Mutating a minibinder against a Micromonospora DUF2087 protein

The target is a DUF2087 domain-containing protein from an unclassified Micromonospora, possibly just one domain of it: MTRYLAADPIVNYHGTLTAWHGMFRVTNNYGTRLALRDPWGNRITCRAGSATVVDMPRLTESRAEVLLLLWNRTVGRVPDTRTRNWLLDQKLIEAVEDRDGFYRLTRLGVMAMDSVYRWHR

The starting binder has 94 residues: GVELDVRVEPEGKDLRITVTARLTNESGEQYFGQLFIRFLDADGEIEQSFIAPLDSDPNARREMTFRLTIPPPRNATVLRVAVRRLPPAPTEDD

The two are predicted to dock like this:
Amino acid sequence: MTRYLAADPIVNYHGTLTAWHGMFRVTNNYGTRLALRDPWGNRITCRAGSATVVDMPRLTESRAEVLLLLWNRTVGRVPDTRTRNWLLDQKLIEAVEDRDGFYRLTRLGVMAMDSVYRWHR
Amino acid sequence: GVELDVRVEPEGKDLRITVTARLTNESGEQYFGQLFIRFLDADGEIEQSFIAPLDSDPNARREMTFRLTIPPPRNATVLRVAVRRLPPAPTEDD
Repeated sequence: MTRYLAADPIVNYHGTLTAWHGMFRVTNNYGTRLALRDPWGNRITCRAGSATVVDMPRLTESRAEVLLLLWNRTVGRVPDTRTRNWLLDQKLIEAVEDRDGFYRLTRLGVMAMDSVYRWHR
Repeated sequence: GVELDVRVEPEGKDLRITVTARLTNESGEQYFGQLFIRFLDADGEIEQSFIAPLDSDPNARREMTFRLTIPPPRNATVLRVAVRRLPPAPTEDD
């Protein structure tokens, strides 16, 4: 069965290239095989069955801007409470140990930011 | 290789870094690489580092521009930009 993923879906790679296990964006879907790329430009080609779709929340512009800010600054404050709570609930950001009031992107947050980063490079 | 042009400009309270990369490899040959943007302090230690993809489209211009807007680094006095060409993508066996 061919596993078609929508354009730019995020997947978790769990196949035989064990050093590359983790999250990627699908850049090409050839049917039985996928081309995957991470936010840093690393690429692999895998069997479609070696990747499982990750449920990604949709981002508003303001939410995406916060993710980009945290990407650029490594850690930061998120003053707007509604935005902060939403990002935490979606597991896109996490609190930084030993730095009260500061947040950083989770790996899922980095993946969510990746498409926004292309717009702001 | 790759030829780089690096430009740093103020943008409000932030710095805008623009890196223009020109591919010098043969036309039609695809290039996959990584761009490293590093801010070094007076001791040469990395205060901040960014990695970005550096890819060519075989049917597109062989010049790419990356822009990054960040707050000014606190202690860094040197900006260093480097490129690394990535090996062919690892491929899972059937």

The site includes the target's strands from Arg33 to Arg47, a loop carrying Thr16, Leu17 and Trp20, and the stretch from Trp71 to Val75. It is rich in arginine and tryptophan, and the binder meets it with several strands and its C-terminal tail. Nothing here is measured: every structure and every effect on binding comes from a model. Each step mutates the working design, the best so far, which changes only when a variant beats it.

1. Does F32Y+P90K damage the interface? Yes, predicted binding suffers badly. The binder's Phe32, on strand 3, rests against target Arg43. In the tail, Pro90 lies against target Trp20 and Ile44 and makes a backbone hydrogen bond with Thr45. The variant cannot be placed reliably, so its contacts are unknown, but a flexible, charged lysine seems ill suited to that hydrophobic patch.

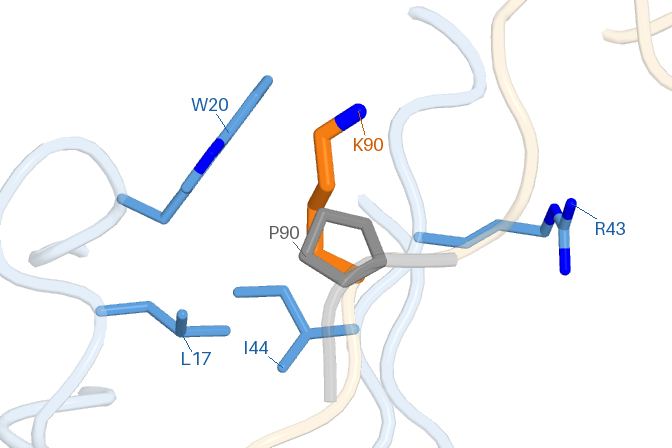
P90K near target Leu17, Trp20, Arg43 and Ile44, with the old side chain gray, the new one orange and target residues blue. Throughout, dashed lines are the polar contacts of just the one model drawn; some don't hold up in repeat predictions, and the text doesn't count them.

2. Should Q34M+P87A be avoided? Yes, computed binding drops sharply. The binder's Gln34, on strand 3, hydrogen-bonds to target Asn42 and the backbone of Trp40, while Pro87 in the tail only grazes target Arg43. No dependable complex emerges. Methionine lacks glutamine's amide, a plausible cause, though losing the proline may also loosen the tail.

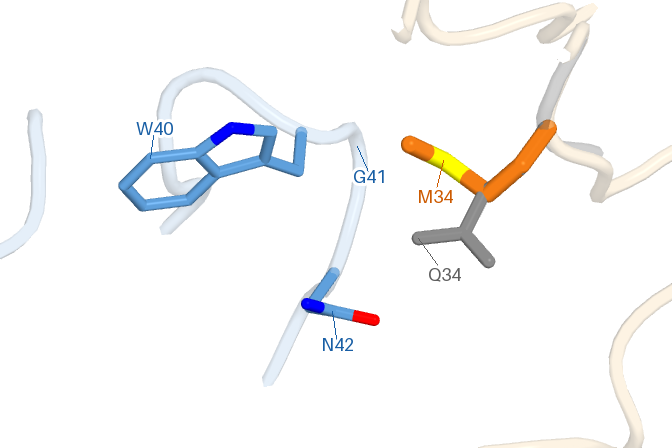
Q34M overlaid on the earlier pose, beside target Trp40, Gly41 and Asn42.

3. Is L86M+E92R worth synthesizing for tighter binding? No, it is predicted to bind far worse, with no convincing placement. The binder's Leu86 is peripheral, but Glu92 is deeply engaged: it hydrogen-bonds to target Tyr13, Thr16 and Ser50, lies against Leu17 and Cys46, and forms a salt bridge with Arg47. Arginine would put a bulky positive charge where the target appears to want a negative one.

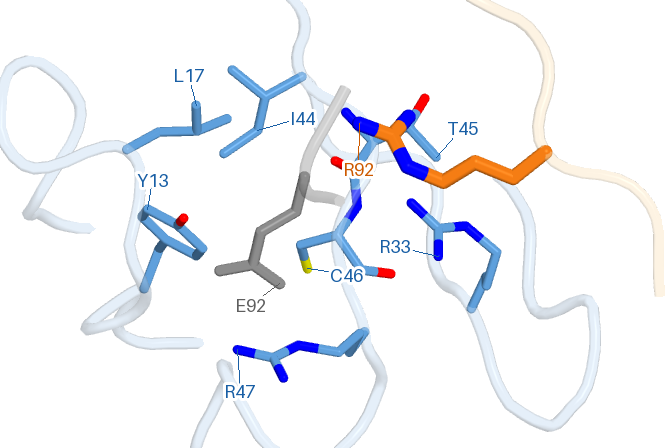
E92R overlaid on the earlier pose, among target Tyr13, Leu17, Arg33 and Ile44 to Arg47.

4. Does T69I+I70D improve, impair or maintain binding? The model says it improves it. Both original residues, on binder strand 5, merely brush target Asn72. Now Ile69 leans on target Arg73, and Asp70 both contacts and hydrogen-bonds to target Thr74. Arginine's hydrocarbon stem suits a nonpolar neighbor and threonine's hydroxyl a carboxylate, so either mutation could contribute. Both enter the working design.

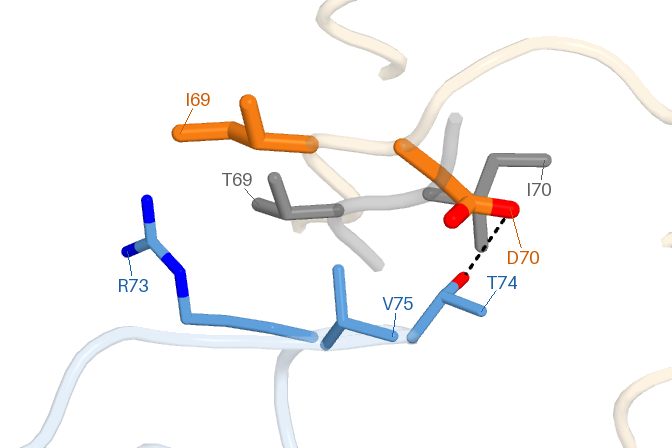
T69I+I70D near target Arg73, Thr74 and Val75, with the old binder overlaid on the new pose.

5. Where does F32H+F50K stand relative to the working design? Ahead, by prediction. The binder's His32 keeps phenylalanine's contact with target Arg43. On strand 4, Phe50 lies against target Thr74, whereas Lys50 donates a hydrogen bond to the backbone of target Trp71. Binder Glu11 also gains a salt bridge with target Arg73, and binder Pro53 trades target Trp119 for Arg37. The added polar pairings may explain the gain, and both mutations are carried forward.

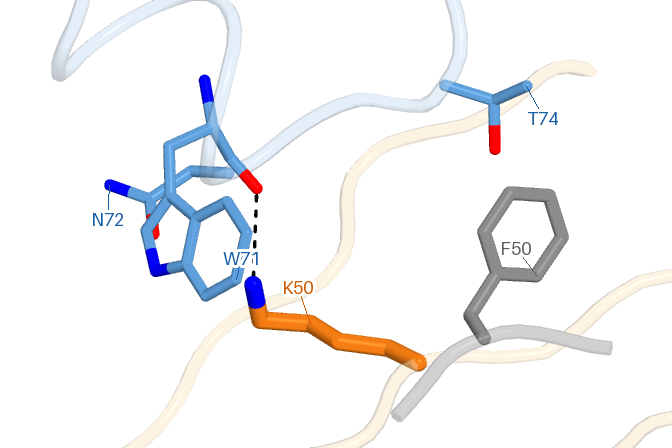
F50K beside target Trp71, Asn72 and Thr74.

6. Does K50E+D93E harm the interface? Yes, modelled binding suffers. Unlike lysine, the binder's Glu50 cannot donate to a backbone carbonyl, and the bond to target Trp71 disappears. Binder Asp14 also leaves target Arg73 for Arg99. In the tail, Glu93 keeps aspartate's backbone bond to target Arg47, making position 50 the likelier cause.

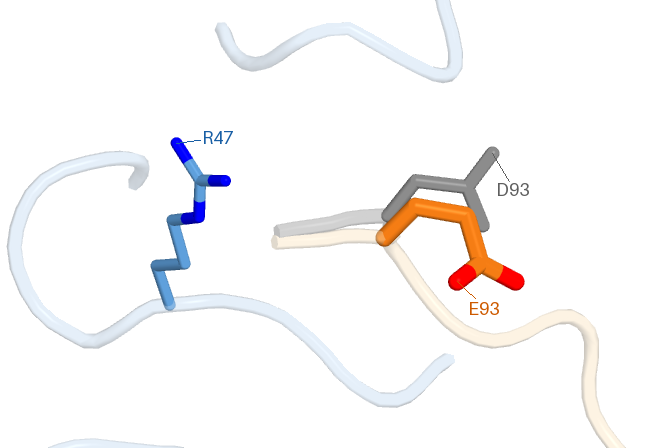
D93E beside target Arg47.

7. Should we steer clear of H32N+A89L? Yes, predicted binding falls steeply. The binder's Asn32 adds a hydrogen bond to target Arg43, and Leu89 extends alanine's contacts with target Arg43 and Ile44 to Trp20 and Asn42. Yet binder Pro90 loses its hold on target Ile44 and Thr45, and binder Gln34 its bond to target Asn42. The larger leucine may be crowding its neighbors out.

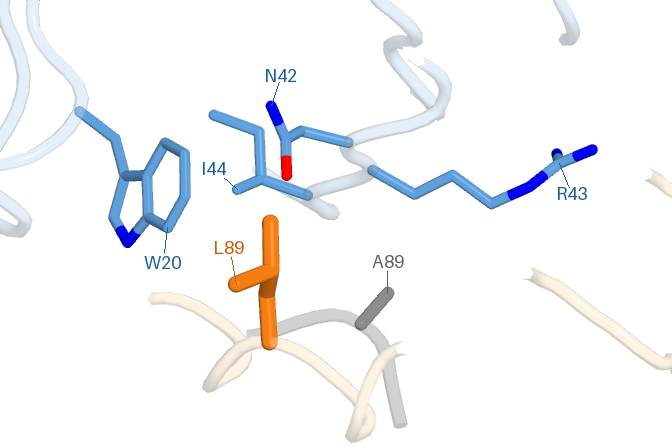
A89L among target Trp20, Asn42, Arg43 and Ile44.

8. Would P90Y+D94Y be worth making? No, it is expected to bind much worse. The binder's Tyr90 still touches target Trp20 and adds a backbone bond with Arg43, but gives up Ile44. Tyr94 makes a backbone bond to target Arg47, which aspartate only skims. Binder Gln34 loses target Asn42. The large ring at 90 may fit poorly, although the lost negative charge at 94 could matter too.

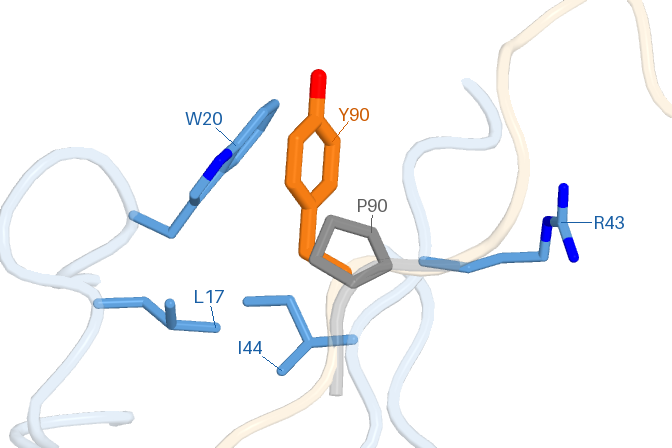
P90Y near target Leu17, Trp20, Arg43 and Ile44.

9. What is your estimate for P90S+E92Q: better, worse or unchanged? Far worse, the model predicts, and it finds no trustworthy arrangement. In the binder's tail, serine lacks the ring that meets target Trp20 and Ile44, while glutamine keeps glutamate's shape without the charge that pairs with target Arg47. Either loss could unseat the tail.

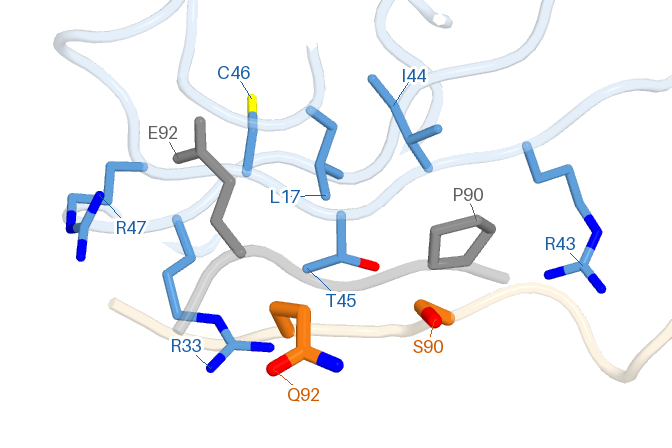
P90S+E92Q overlaid on the earlier pose, near target Leu17, Arg33 and Arg43 to Arg47.

10. Where does E11K+E92D fall against the working design? Behind it in predicted binding. On binder strand 1, Lys11 loses glutamate's salt bridge with target Arg73 and finds no stable partner. The binder's Asp92 retains hydrogen bonds to target Tyr13, Thr16 and Ser50 but, one carbon shorter, no longer pairs with Arg47. Either missing salt bridge could account for the decline.

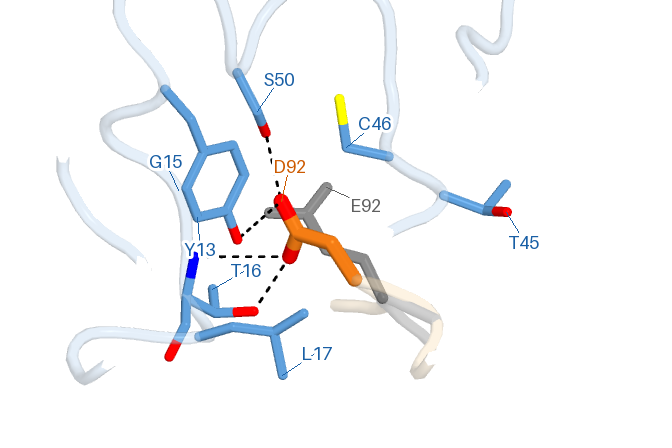
E92D among target Tyr13, Gly15, Thr16, Leu17, Thr45, Cys46 and Ser50.

11. Is E11Q+Q34E damaging to the interface? Yes, computed binding suffers greatly, and the binder shifts position. Its neutral Gln11 gives up target Arg73, and Glu34 bonds to target His120 instead of Trp40 and Asn42. Binder His32, Lys50 and Ile51 also lose their partners. Glutamate lacks glutamine's hydrogen-bond donor, which may be what holds strand 3 in place.

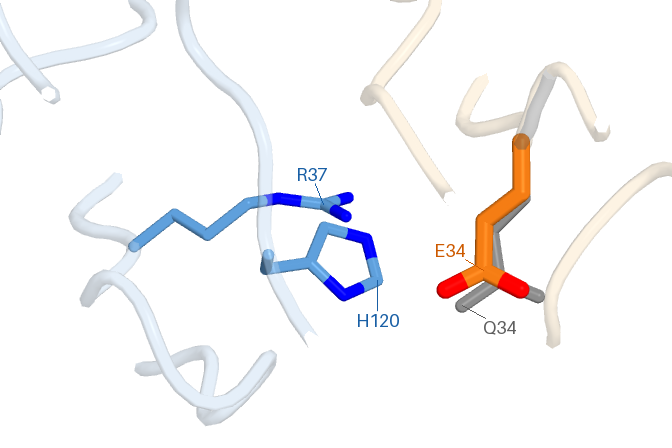
Q34E near target Arg37 and His120, with the old binder overlaid on the new pose.

12. Is Q34N+E92L one to avoid? Yes, predicted binding drops a long way, and the binder's placement is uncertain. Its Asn34 keeps an amide but may be too short to reach target Trp40 and Asn42. Leu92 has no polar group for target Tyr13, Thr16, Ser50 or Arg47, so we cannot judge the shorter amide separately.

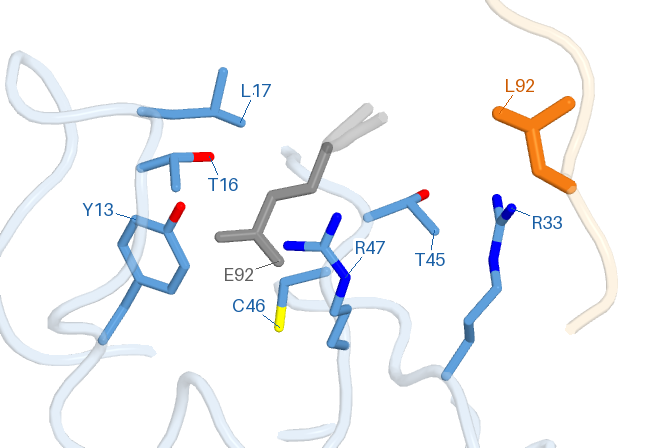
E92L overlaid on the earlier pose, among target Tyr13, Thr16, Leu17, Arg33 and Thr45 to Arg47.

13. Does I51A+P90V merit synthesis? No, modelled binding is much weaker. The binder's Ile51, on strand 4, rests on target Trp40, a contact the small alanine loses. Val90 touches target Leu17 and Trp20 but not Ile44. The binder moves, and its Gln34 and Pro53 also leave target Trp40, suggesting that these residues grip the tryptophan together.

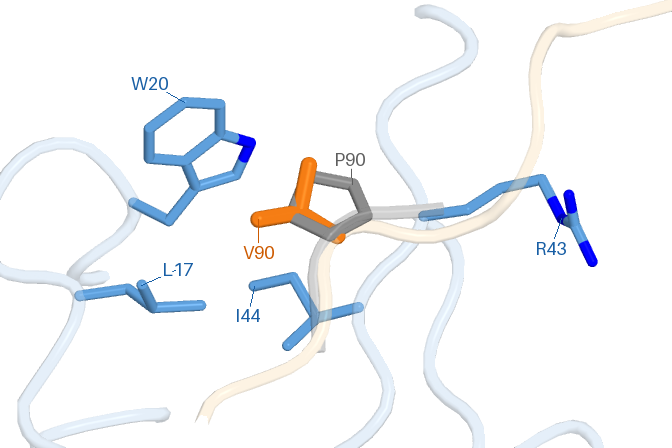
P90V near target Leu17, Trp20, Arg43 and Ile44.

14. Will E11D+E92D strengthen, weaken or preserve binding? It is predicted to weaken it. Both binder positions keep their charge but shorten. Asp11 hardly reaches target Arg73, and Asp92 again holds target Tyr13, Thr16 and Ser50 while missing Arg47. Binder Thr91 also slips off target Thr45. Reach seems to count as well as charge.

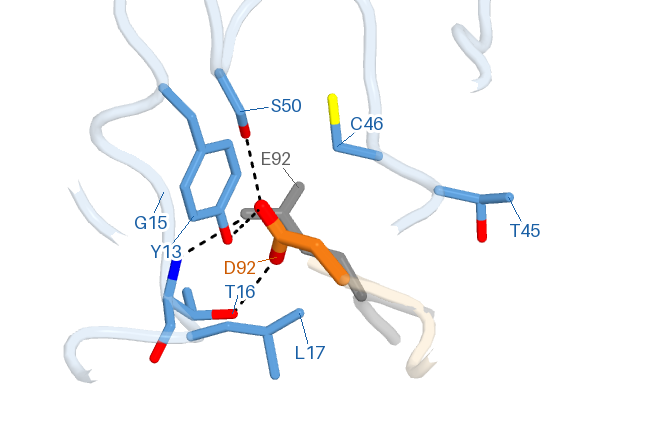
E92D near target Tyr13, Gly15, Thr16, Leu17, Thr45, Cys46 and Ser50.

15. How does D70L+A89T compare with the working design? It trails in computed binding. The binder's Leu70 still touches target Thr74 but cannot make aspartate's hydrogen bonds to its side chain and backbone. Thr89 keeps alanine's contacts with target Arg43 and Ile44. Binder His32 and Asp55 gain polar contacts with target Arg43, apparently too little to compensate.

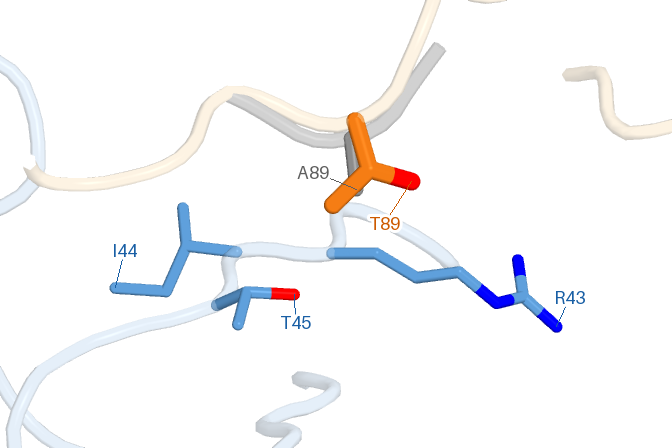
A89T beside target Arg43, Ile44 and Thr45.

16. Does L68I+P90G hurt the interface? Yes, the predicted loss is large. On binder strand 5, Ile68 contacts target Thr74, whereas leucine contacts Arg73. The binder's Gly90 makes backbone bonds with target Arg43 and Thr45 but has no side chain for Trp20 or Ile44. Binder Asp14, Lys50 and Ile69 lose their bonds to target Arg73, Trp71 and Asn72 respectively, so both regions may share the blame.

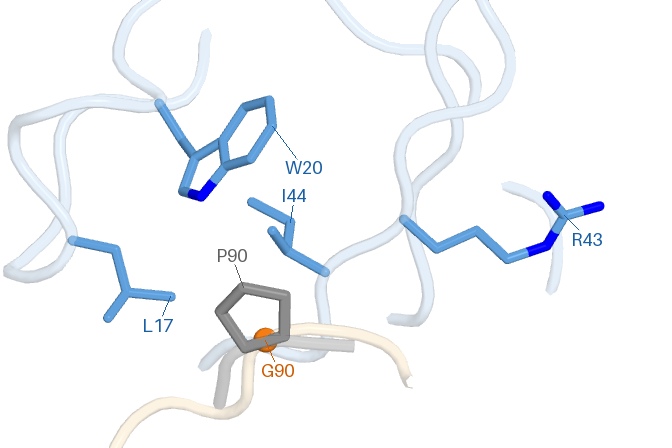
P90G near target Leu17, Trp20, Arg43 and Ile44.

17. Should D14N+E92Q be avoided? Yes, expected binding falls sharply, with no reliable complex to inspect. The binder's Asp14, on strand 2, pairs with target Arg73, as Glu92 does with target Arg47. The amides preserve size while removing both charges, which suggests that at least one of these salt bridges matters.

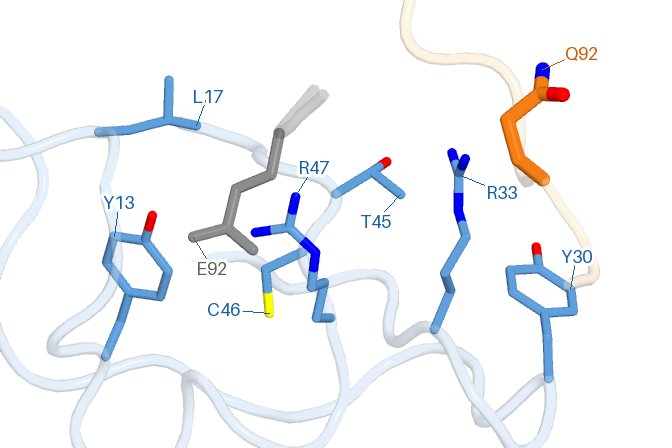
E92Q overlaid on the earlier pose, among target Tyr13, Leu17, Tyr30, Arg33 and Thr45 to Arg47.

18. Is P53Q+D55E worth making for a tighter grip? No, it is predicted to bind far worse, and the model cannot position it with confidence. On binder strand 4, Pro53 nestles against target Arg37 and Trp40, and Asp55 forms a salt bridge with that arginine. Glutamine removes a compact ring and glutamate lengthens the acid; either might spoil the fit.

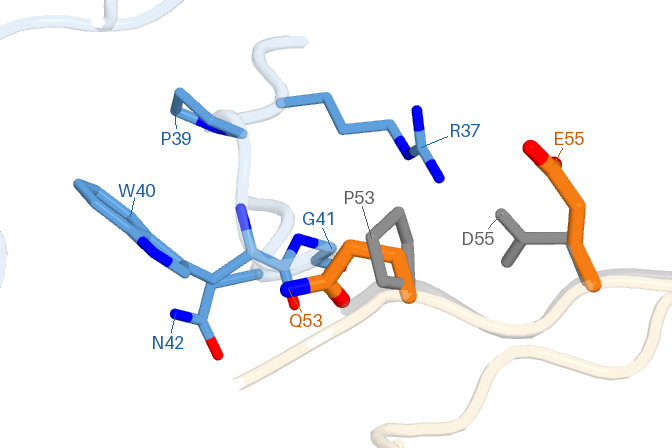
P53Q+D55E overlaid on the earlier pose, near target Arg37 and Pro39 to Asn42.

19. Does A52V+P53I improve, impair or maintain binding? The model says it impairs it severely. The binder's Val52 loses alanine's faint contact with target Trp40. Ile53 keeps target Trp40 and adds Pro39, Gly41 and His120, but leaves Arg37. Binder Glu11 and Gln34 lose their bonds to target Arg73 and Asn42. The added bulk may nudge the binder away from these polar partners.

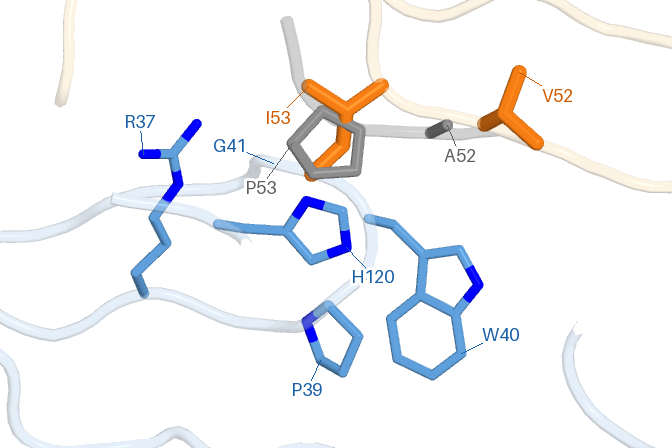
A52V+P53I near target Arg37, Pro39, Trp40, Gly41 and His120.

The best design comes from step 5 and carries F32H+F50K+T69I+I70D. Its interface is modelled with confidence, and it is predicted to bind far better than the start: GVELDVRVEPEGKDLRITVTARLTNESGEQYHGQLFIRFLDADGEIEQSKIAPLDSDPNARREMTFRLIDPPPRNATVLRVAVRRLPPAPTEDD

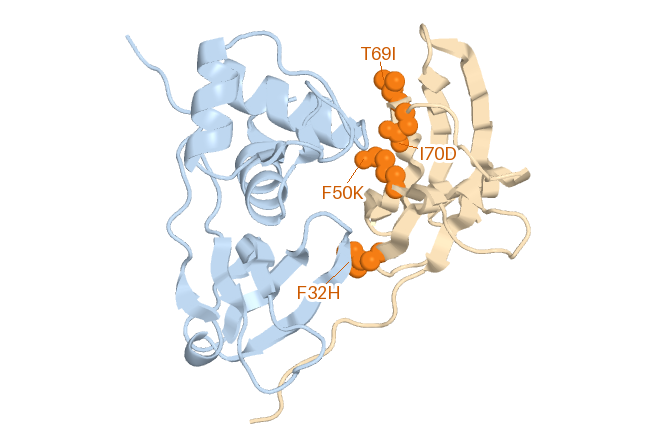
The final complex, with the target pale blue, the binder pale orange and side chains that differ from the start as orange spheres.

What does this target want from a binder? Every mutation comes paired, so individual preferences remain inferences. In the binder's tail, the predictions favor Glu92, long and charged enough to bridge to target Arg47 while bonding to Tyr13, Thr16 and Ser50. They also favor a small Ala89 and the ring of Pro90 against target Ile44, with Pro90 reaching Trp20.

Around target Arg37 to Arg43, they favor the binder's Gln34 amide, nonpolar Ile51, compact Pro53 and acidic Asp55, with His32 accommodated. Along target Trp71 to Thr74, they favor a hydrogen-bond donor at binder position 50, the acids Glu11 and Asp14, nonpolar Leu68 and Ile69, and Asp70 as an acceptor.

The predictions argue against neutralizing, reversing or shortening the acids that meet the target's arginines, against replacing binder Gln34, Pro53 or Pro90, and against adding bulk that wins new contacts at the cost of established hydrogen bonds.